Side-chain replacements in a minibinder designed against ribonuclease BN

The target is ribonuclease BN from Bacillales, possibly a single domain of it, with the sequence: MNIIFMGTASAAGSTERDNTYLLLRHHEDCWLIDTGGNPLGKLKQAGIPLDRIKGVMLTHFHVDHMYGLPSLLWGMWIGGRTAPFTIYCSSTGEAQLRAILEGYQVAQWPIKFDLRIHAFDWTEPSPLFSEQGLSVSTFPSLHGVPTVGFKVEADDRVLIYSADTSPNERICSEPKIDLLIHEATKARGKMKTHTSLEDVVRFYPMERIGQLYAVHLTDNEPYGEVLAECSEAVRSKVTLASDMMSITL

The starting minibinder has 94 residues: SPLSSLLSSISSAASSVSRRLARDGSKEDLREALSYLRQANAHAGTKEGRRVAAEIAHMILDALEDLDDDDMDEEERAAVKEIDAIRKAALNPN

Here is the predicted structure of the unmutated complex.
Amino acid sequence: MNIIFMGTASAAGSTERDNTYLLLRHHEDCWLIDTGGNPLGKLKQAGIPLDRIKGVMLTHFHVDHMYGLPSLLWGMWIGGRTAPFTIYCSSTGEAQLRAILEGYQVAQWPIKFDLRIHAFDWTEPSPLFSEQGLSVSTFPSLHGVPTVGFKVEADDRVLIYSADTSPNERICSEPKIDLLIHEATKARGKMKTHTSLEDVVRFYPMERIGQLYAVHLTDNEPYGEVLAECSEAVRSKVTLASDMMSITL
Amino acid sequence: SPLSSLLSSISSAASSVSRRLARDGSKEDLREALSYLRQANAHAGTKEGRRVAAEIAHMILDALEDLDDDDMDEEERAAVKEIDAIRKAALNPN
């Protein structure tokens, strides 16, 4: 499985980074995790045809994670998409999703594809799909609105995406994590609905984590100072993600 | 259902006080918000009650995100600890 970091910025915005969202690729199929930034432009930059995108998994409905969704759907209509497209969101958020789509009048667009909504219960781990040996499930995150992270499994490899969260004990209970993609909204300090990089490396069992990529990054935060204070064993595992970085598990 | 109506009313009241808490940061608003959380948590024997309790706890903690820890006294820190504990229990009912 492959991840492209489509956007890596926190809600504050960035001069160099789009708001955080990810592309999951497995064989010929792709899924978005959130829709920050400009999905159409970033997909063109990556050379990924829209027909490869089977769905989008929304972590929550803060603006910086979903505002690209109408633009993505518009591009799919303009491009003449015929393959089904699934939006995964919490059942608590489904009414808000439908209201947003109605505000853009998506039902009036003469789309030729089946636009599906798959609602899940955000309060407990929920399987979303299994395809070609790829399994994706949700788990609750500790944020200011209903929010989920994702567990992705293929070929005995485990990827965890934290989403927006304060330190989350559910991630700690995983016996082995090959890749942890975790928010680090600040370099230092305690936060009630987010995690600092300092707390990421102190709270999580780094010996059970193969690689850690930090996302949801804020401009001018001293992340380098935090990393310099880490042991070499920890520092060698941590990458501050940038837009369009790619990693294969 | 009567439970859904009750929980919707509690959630609405919690949302209103959480907006006031975010604006003013008063201990009275925090006590009121915590009171609504405890009312929802009284129904945590049901899935819907746990969901609403987790959602109210998220709203309160979001409202407190910008409150400096140095400005919190022992009562306020204890309230935050209780809110977090209720949320975690609601999201891990085992």
């Amino acid at each position: 499985m492959n991840i492209i970091f489509m956007g890596t910025a926190s809600a504050a915005g960035s001069t160099e980074r789009d708001n955080t969202y990810l592309l999951l690729r497995h064989h010929e199929d792709c899924w978005l995790i959130d829709t920050g930034g400009n999905p159409l432009g970033k997909l063109k930059q990556a050379g990924i045809p829209l027909d490869r995108i089977k769905g989008v998994m929304l972590t929550h409905f803060h603006v910086d994670h979903m505002y690209g969704l109408p633009s993505l759907l518009w591009g799919m209509w303009i491009g003449g998409r015929t393959a089904p497209f699934t939006i995964y969101c919490s059942s608590t958020g489904e009414a808000q999703l439908r209201a947003i789509l109605e505000g853009y009048q998506v039902a009036q667009w003469p789309i030729k594809f089946d636009l599906r909504i798959h609602a899940f219960d955000w309060t407990e781990p929920s399987p979303l799909f299994s395809e070609q040996g790829l399994s994706v499930s949700t788990f609750p995150s500790l944020h200011g609105v209903p929010t989920v992270g994702f567990k992705v499994e293929a070929d005995d490899r485990v990827l965890i995406y934290s989403a927006d969260t304060s330190p989350n004990e559910r991630i700690c209970s995983e016996p082995k994590i090959d890749l942890l993609i975790h928010e680090a909204t600040k370099a230092r300090g305690k936060m009630k609905t987010h995690t600092s990089l300092e707390d990421v490396v102190r709270f999580y069992p780094m010996e059970r984590i193969g690689q850690l990529y930090a996302v949801h990054l804020t401009d001018n935060e001293p992340y380098g100072e935090v990393l310099a204070e880490c042991s070499e064993a920890v520092r060698s595992k941590v990458t501050l993600a940038s837009d369009m970085m790619s990693i294969t598990l | 259902s009567p439970l859904s109506s009750l929980l919707s009313s509690i959630s609405s009241a919690a949302s209103s006080v959480s907006r006031r808490l975010a604006r003013d940061g008063s201990k009275e608003d925090l006590r009121e918000a915590l009171s609504y959380l405890r009312q929802a948590n009284a129904h945590a024997g049901t899935k819907e009650g746990r969901r609403v309790a987790a959602e109210i706890a998220h709203m309160i903690l979001d409202a407190l995100e910008d409150l400096d820890d140095d400005d919190m006294d022992e009562e306020e820190r204890a309230a935050v600890k209780e809110i977090d504990a209720i949320r975690k229990a609601a999201l891990n009912p085992n």

Every structure and binding outcome described here is a computational prediction rather than a measurement.

The first candidate, Asn92→Arg in the binder's C-terminal loop, ranks worse than the starting design, which remains the current lead. Both side chains only graze target Arg170, so the contacts do not explain the loss.

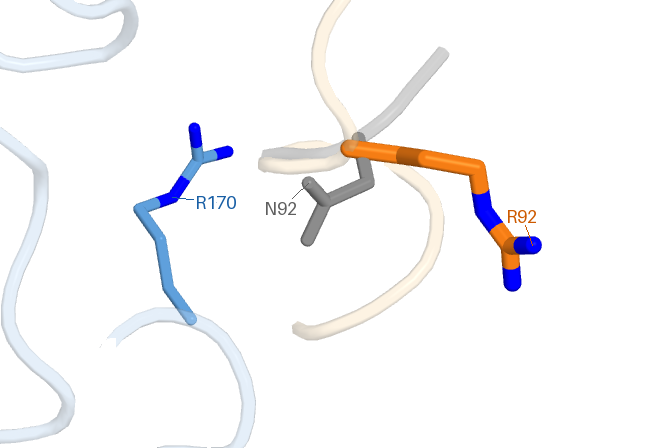
Binder Asn92→Arg beside target Arg170, with the old side chain in gray, the new one in orange and the target in blue. The close-ups each come from a single predicted structure, whose polar contacts are dashed; the discussion ignores those that don't recur across predictions.

His58→Ser, in binder helix 3, is predicted to be neutral and is not kept. Histidine lies against target Trp122 and the loop from Leu142 to Val145, hydrogen bonding to the backbone of His143 and Val145. Serine retains only the bond to His143 and contact with Gly144, which suggests that much of the ring's packing is dispensable.

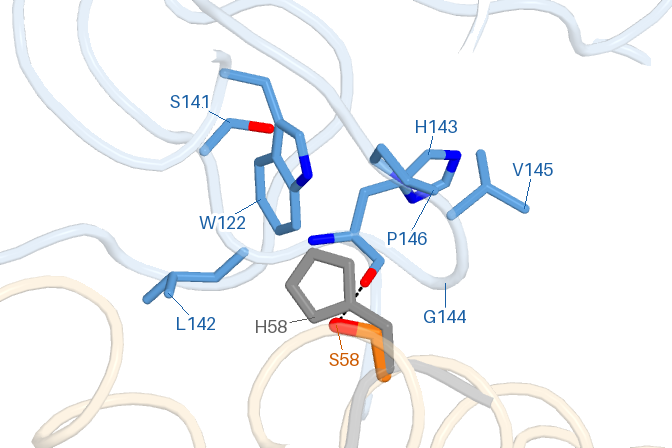
Binder His58→Ser with target Trp122 and the segment from Ser141 to Pro146.

Met59→Gln, at the next position in helix 3, is predicted to impair binding. Either residue makes only marginal contact with target Gly144, leaving no evident cause at the interface.

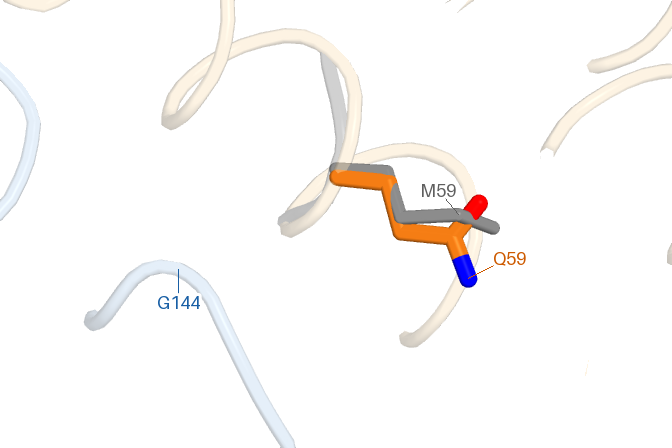
Binder Met59→Gln near target Gly144.

The helix 3 replacement Lys47→His is predicted to be harmless but brings no gain, so lysine stays. Its salt bridges with target Asp121 and Glu124 give way to a hydrogen bond from histidine to Asp121. A polar contact therefore appears sufficient at this acidic patch.

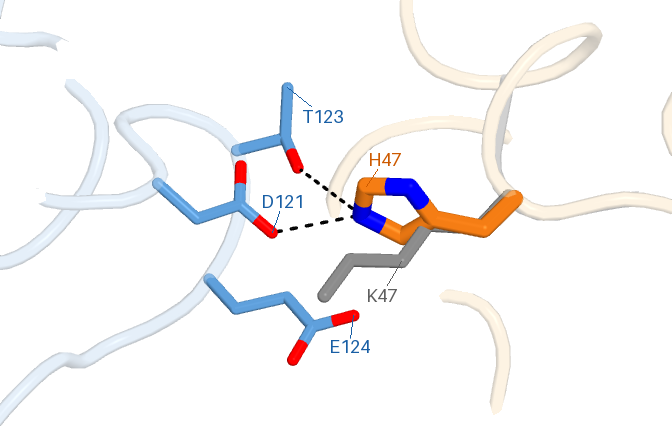
Binder Lys47→His with target Asp121, Thr123 and Glu124.

A candidate carrying Leu67→Ala, in the loop after helix 3, ranks about level with the current lead and does not displace it. Both residues hydrogen bond to target Lys192 through their own backbone, which probably explains why the side chain can be shortened.

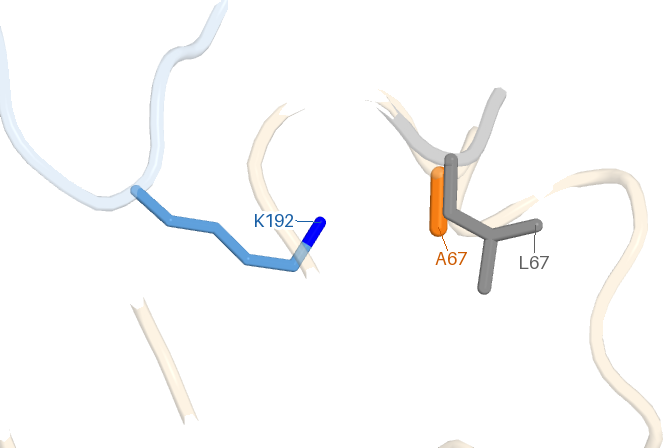
Binder Leu67→Ala beside target Lys192.

In helix 4, Leu91→Met is predicted to be strongly deleterious. Leucine nestles against target Trp122, Thr123 and Pro140, while its backbone hydrogen bonds to Arg170. With methionine, the binder cannot be placed reliably on the target. Because methionine is also nonpolar, the site may depend on leucine's branched shape as well as its hydrophobicity.

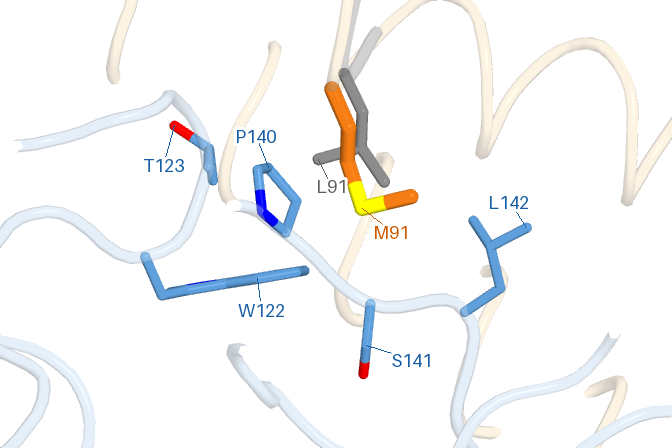
Binder Leu91→Met among target Trp122, Thr123, Pro140 and Leu142.

His58→Asp is computed to be unfavorable. Aspartate still touches target His143, Gly144 and Val145, but it loses contact with Trp122 and Leu142 and forms no hydrogen bond to the loop backbone. Serine shed packing without penalty, so the missing bond or the added charge is the likelier cause. A carboxylate cannot donate a hydrogen bond to a backbone carbonyl and is costly to shield from water.

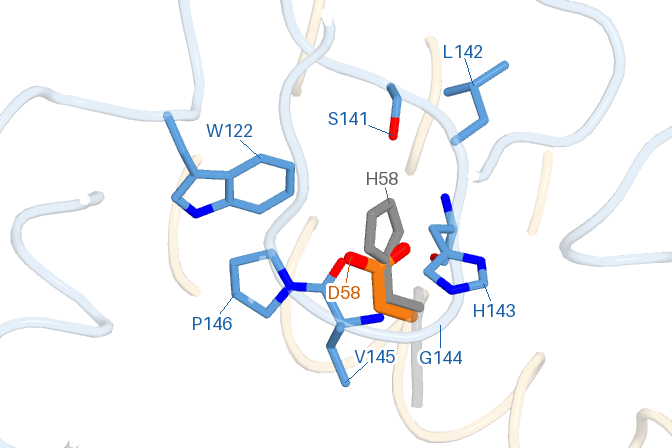
Binder His58→Asp with target Trp122 and residues Ser141 to Pro146.

With Leu91→Gln, the binder ranks far worse than the current lead. No trustworthy binding arrangement emerges, so new contacts cannot be assigned. A polar amide is plausibly a poor substitute for leucine against target Trp122 and Pro140, and the result, like that for methionine, points to a site that is selective about fit.

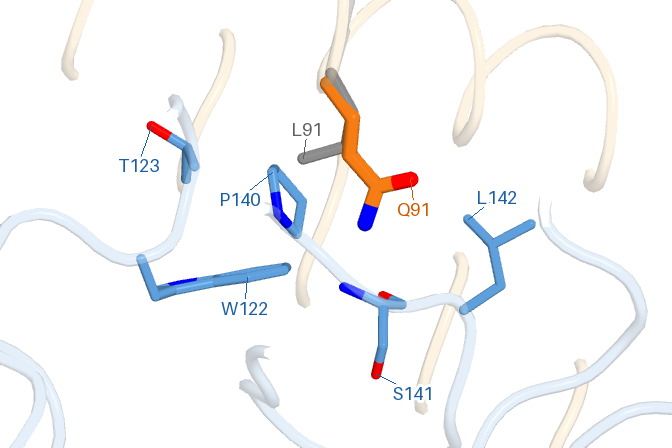
Binder Leu91→Gln, superimposed on the earlier design's pose, with target Trp122, Thr123, Pro140 and Leu142.

Glu65→Asp, near the end of helix 3, is predicted to be harmful. Glutamate rests against target Lys192 and hydrogen bonds to the backbone of Lys192 and Thr193, as well as to the Thr193 side chain. Aspartate keeps only the side-chain bond. It has the same charge but is one methylene shorter, so reach seems to be what matters.

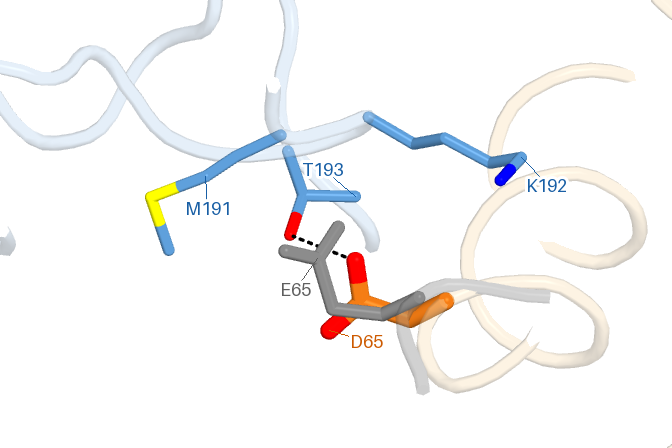
Binder Glu65→Asp with target Met191, Lys192 and Thr193.

Asp62→Phe, in helix 3, is predicted to improve binding, and this candidate becomes the current lead. Aspartate contacts target Gly144, whereas phenylalanine also reaches the target's His62. A large, uncharged ring may cover the glycine and the nearby imidazole better than a short carboxylate can.

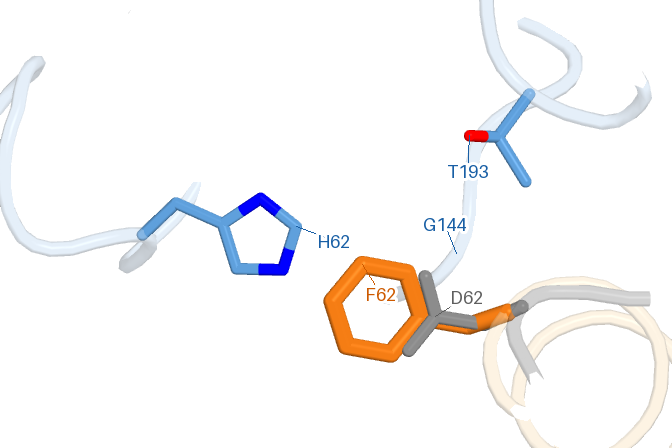
Binder Asp62→Phe with target His62, Gly144 and Thr193.

On this Phe62 background, Met59→Glu is predicted to be neutral and is not carried forward. Glutamate, like methionine, merely skims target Gly144, although binder His58 gains a hydrogen bond to the backbone of target Ser141. The contacts at position 59 do not show why glutamate is tolerated when glutamine, tried in the starting design, is not.

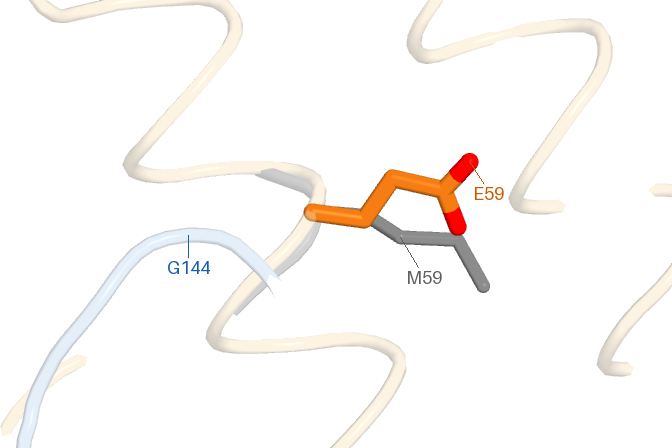
Binder Met59→Glu near target Gly144.

His58→Asn is predicted to be beneficial and joins Phe62 in the current lead. Asparagine keeps contact with target Gly144 and Val145 and the hydrogen bond to the Val145 backbone, giving up histidine's other interactions. Meanwhile, binder Arg87 gains a hydrogen bond to the backbone of target His143, perhaps because the smaller residue leaves it room. Histidine, serine and asparagine all bond to this loop's backbone and aspartate does not, which suggests that the position suits an uncharged hydrogen-bonding group.

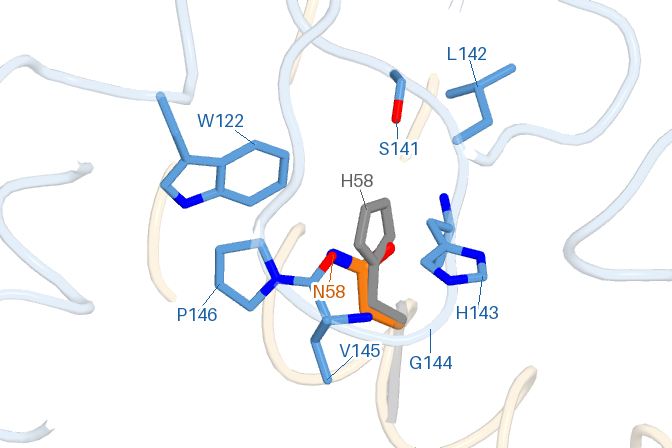
Binder His58→Asn with target Trp122 and the stretch from Ser141 to Pro146.

The helix 3 replacement Ala54→Tyr is computed to be highly unfavorable. Alanine's methyl group sits against target Trp122, and with tyrosine the prediction no longer settles on a dependable complex. The helix probably approaches the tryptophan too closely to admit a bulky ring.

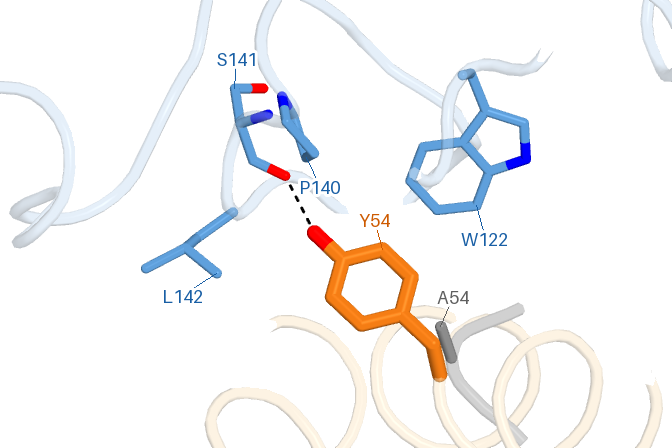
Binder Ala54→Tyr with target Trp122, Pro140, Ser141 and Leu142.

Arg87→Asn, in helix 4, ranks worse than the current lead. Arginine lies along target Leu142 and bonds to the His143 backbone, whereas asparagine scarcely reaches Leu142 and lacks that bond. Nearby, binder Lys88 comes into contact with Leu142, and binder Asn92 trades a hydrogen bond with target Arg170 for simple packing. These adjustments apparently do not make up for the loss of a long hydrogen-bond donor.

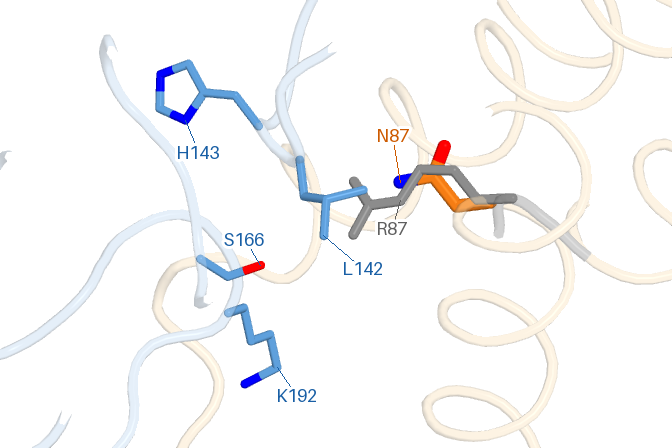
Binder Arg87→Asn with target Leu142, His143, Ser166 and Lys192.

Arg77→Lys, also in helix 4, is predicted to leave binding essentially unchanged and is not adopted. Neither residue has a persistent contact with the target, and the positive charge is preserved.

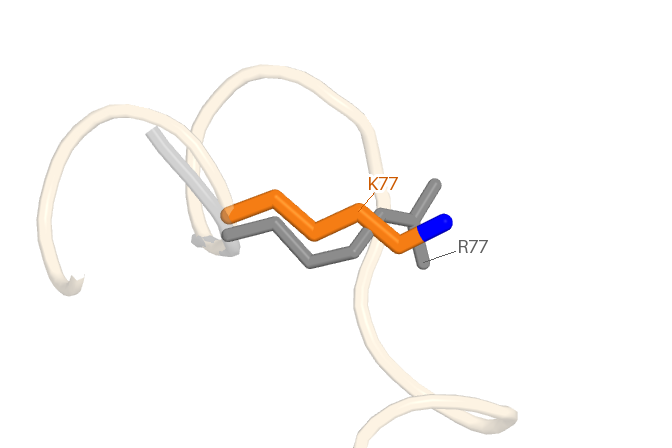
Binder Arg77→Lys, with no target residue close enough to be drawn.

The best design overall carries Asp62→Phe and His58→Asn, ranks far better than the starting design and has a confidently predicted interface. Its sequence is: SPLSSLLSSISSAASSVSRRLARDGSKEDLREALSYLRQANAHAGTKEGRRVAAEIANMILFALEDLDDDDMDEEERAAVKEIDAIRKAALNPN

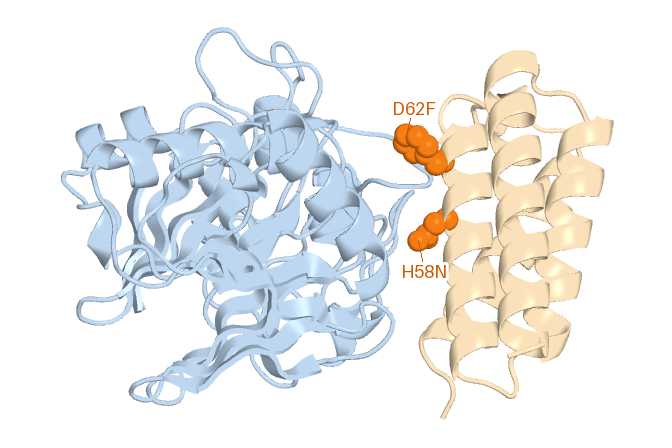
The whole final complex, with the target in pale blue, the binder in pale orange and the side chains introduced by His58→Asn and Asp62→Phe as orange spheres.

The predictions favor a binder whose helices 3 and 4 fit closely around target Trp122 and the segment from Pro140 to Pro146. Against Trp122, they prefer leucine at binder position 91 and a small residue such as alanine at 54. Binder Glu55 hydrogen bonds to target Thr92 and Trp122, although no replacement tests its importance. Along the target's Leu142 to Val145 loop, the preferred binder residues are an uncharged hydrogen-bonding side chain at 58, best of all asparagine among those tried, a long donor such as arginine at 87, and phenylalanine at 62, which also reaches target His62. At the target's Lys192 and Thr193, the favored binder offers the full length of Glu65 and backbone hydrogen bonds from residues 64 and 67.

Binder positions 47, 67 and 77 tolerate the replacements tried. The predictions argue against methionine or glutamine at 91 and a bulky ring at 54 most strongly, and also against aspartate at 58 and shorter side chains at 65 or 87. Glutamine at 59 and arginine at 92 are disfavored as well, for reasons the contacts do not reveal.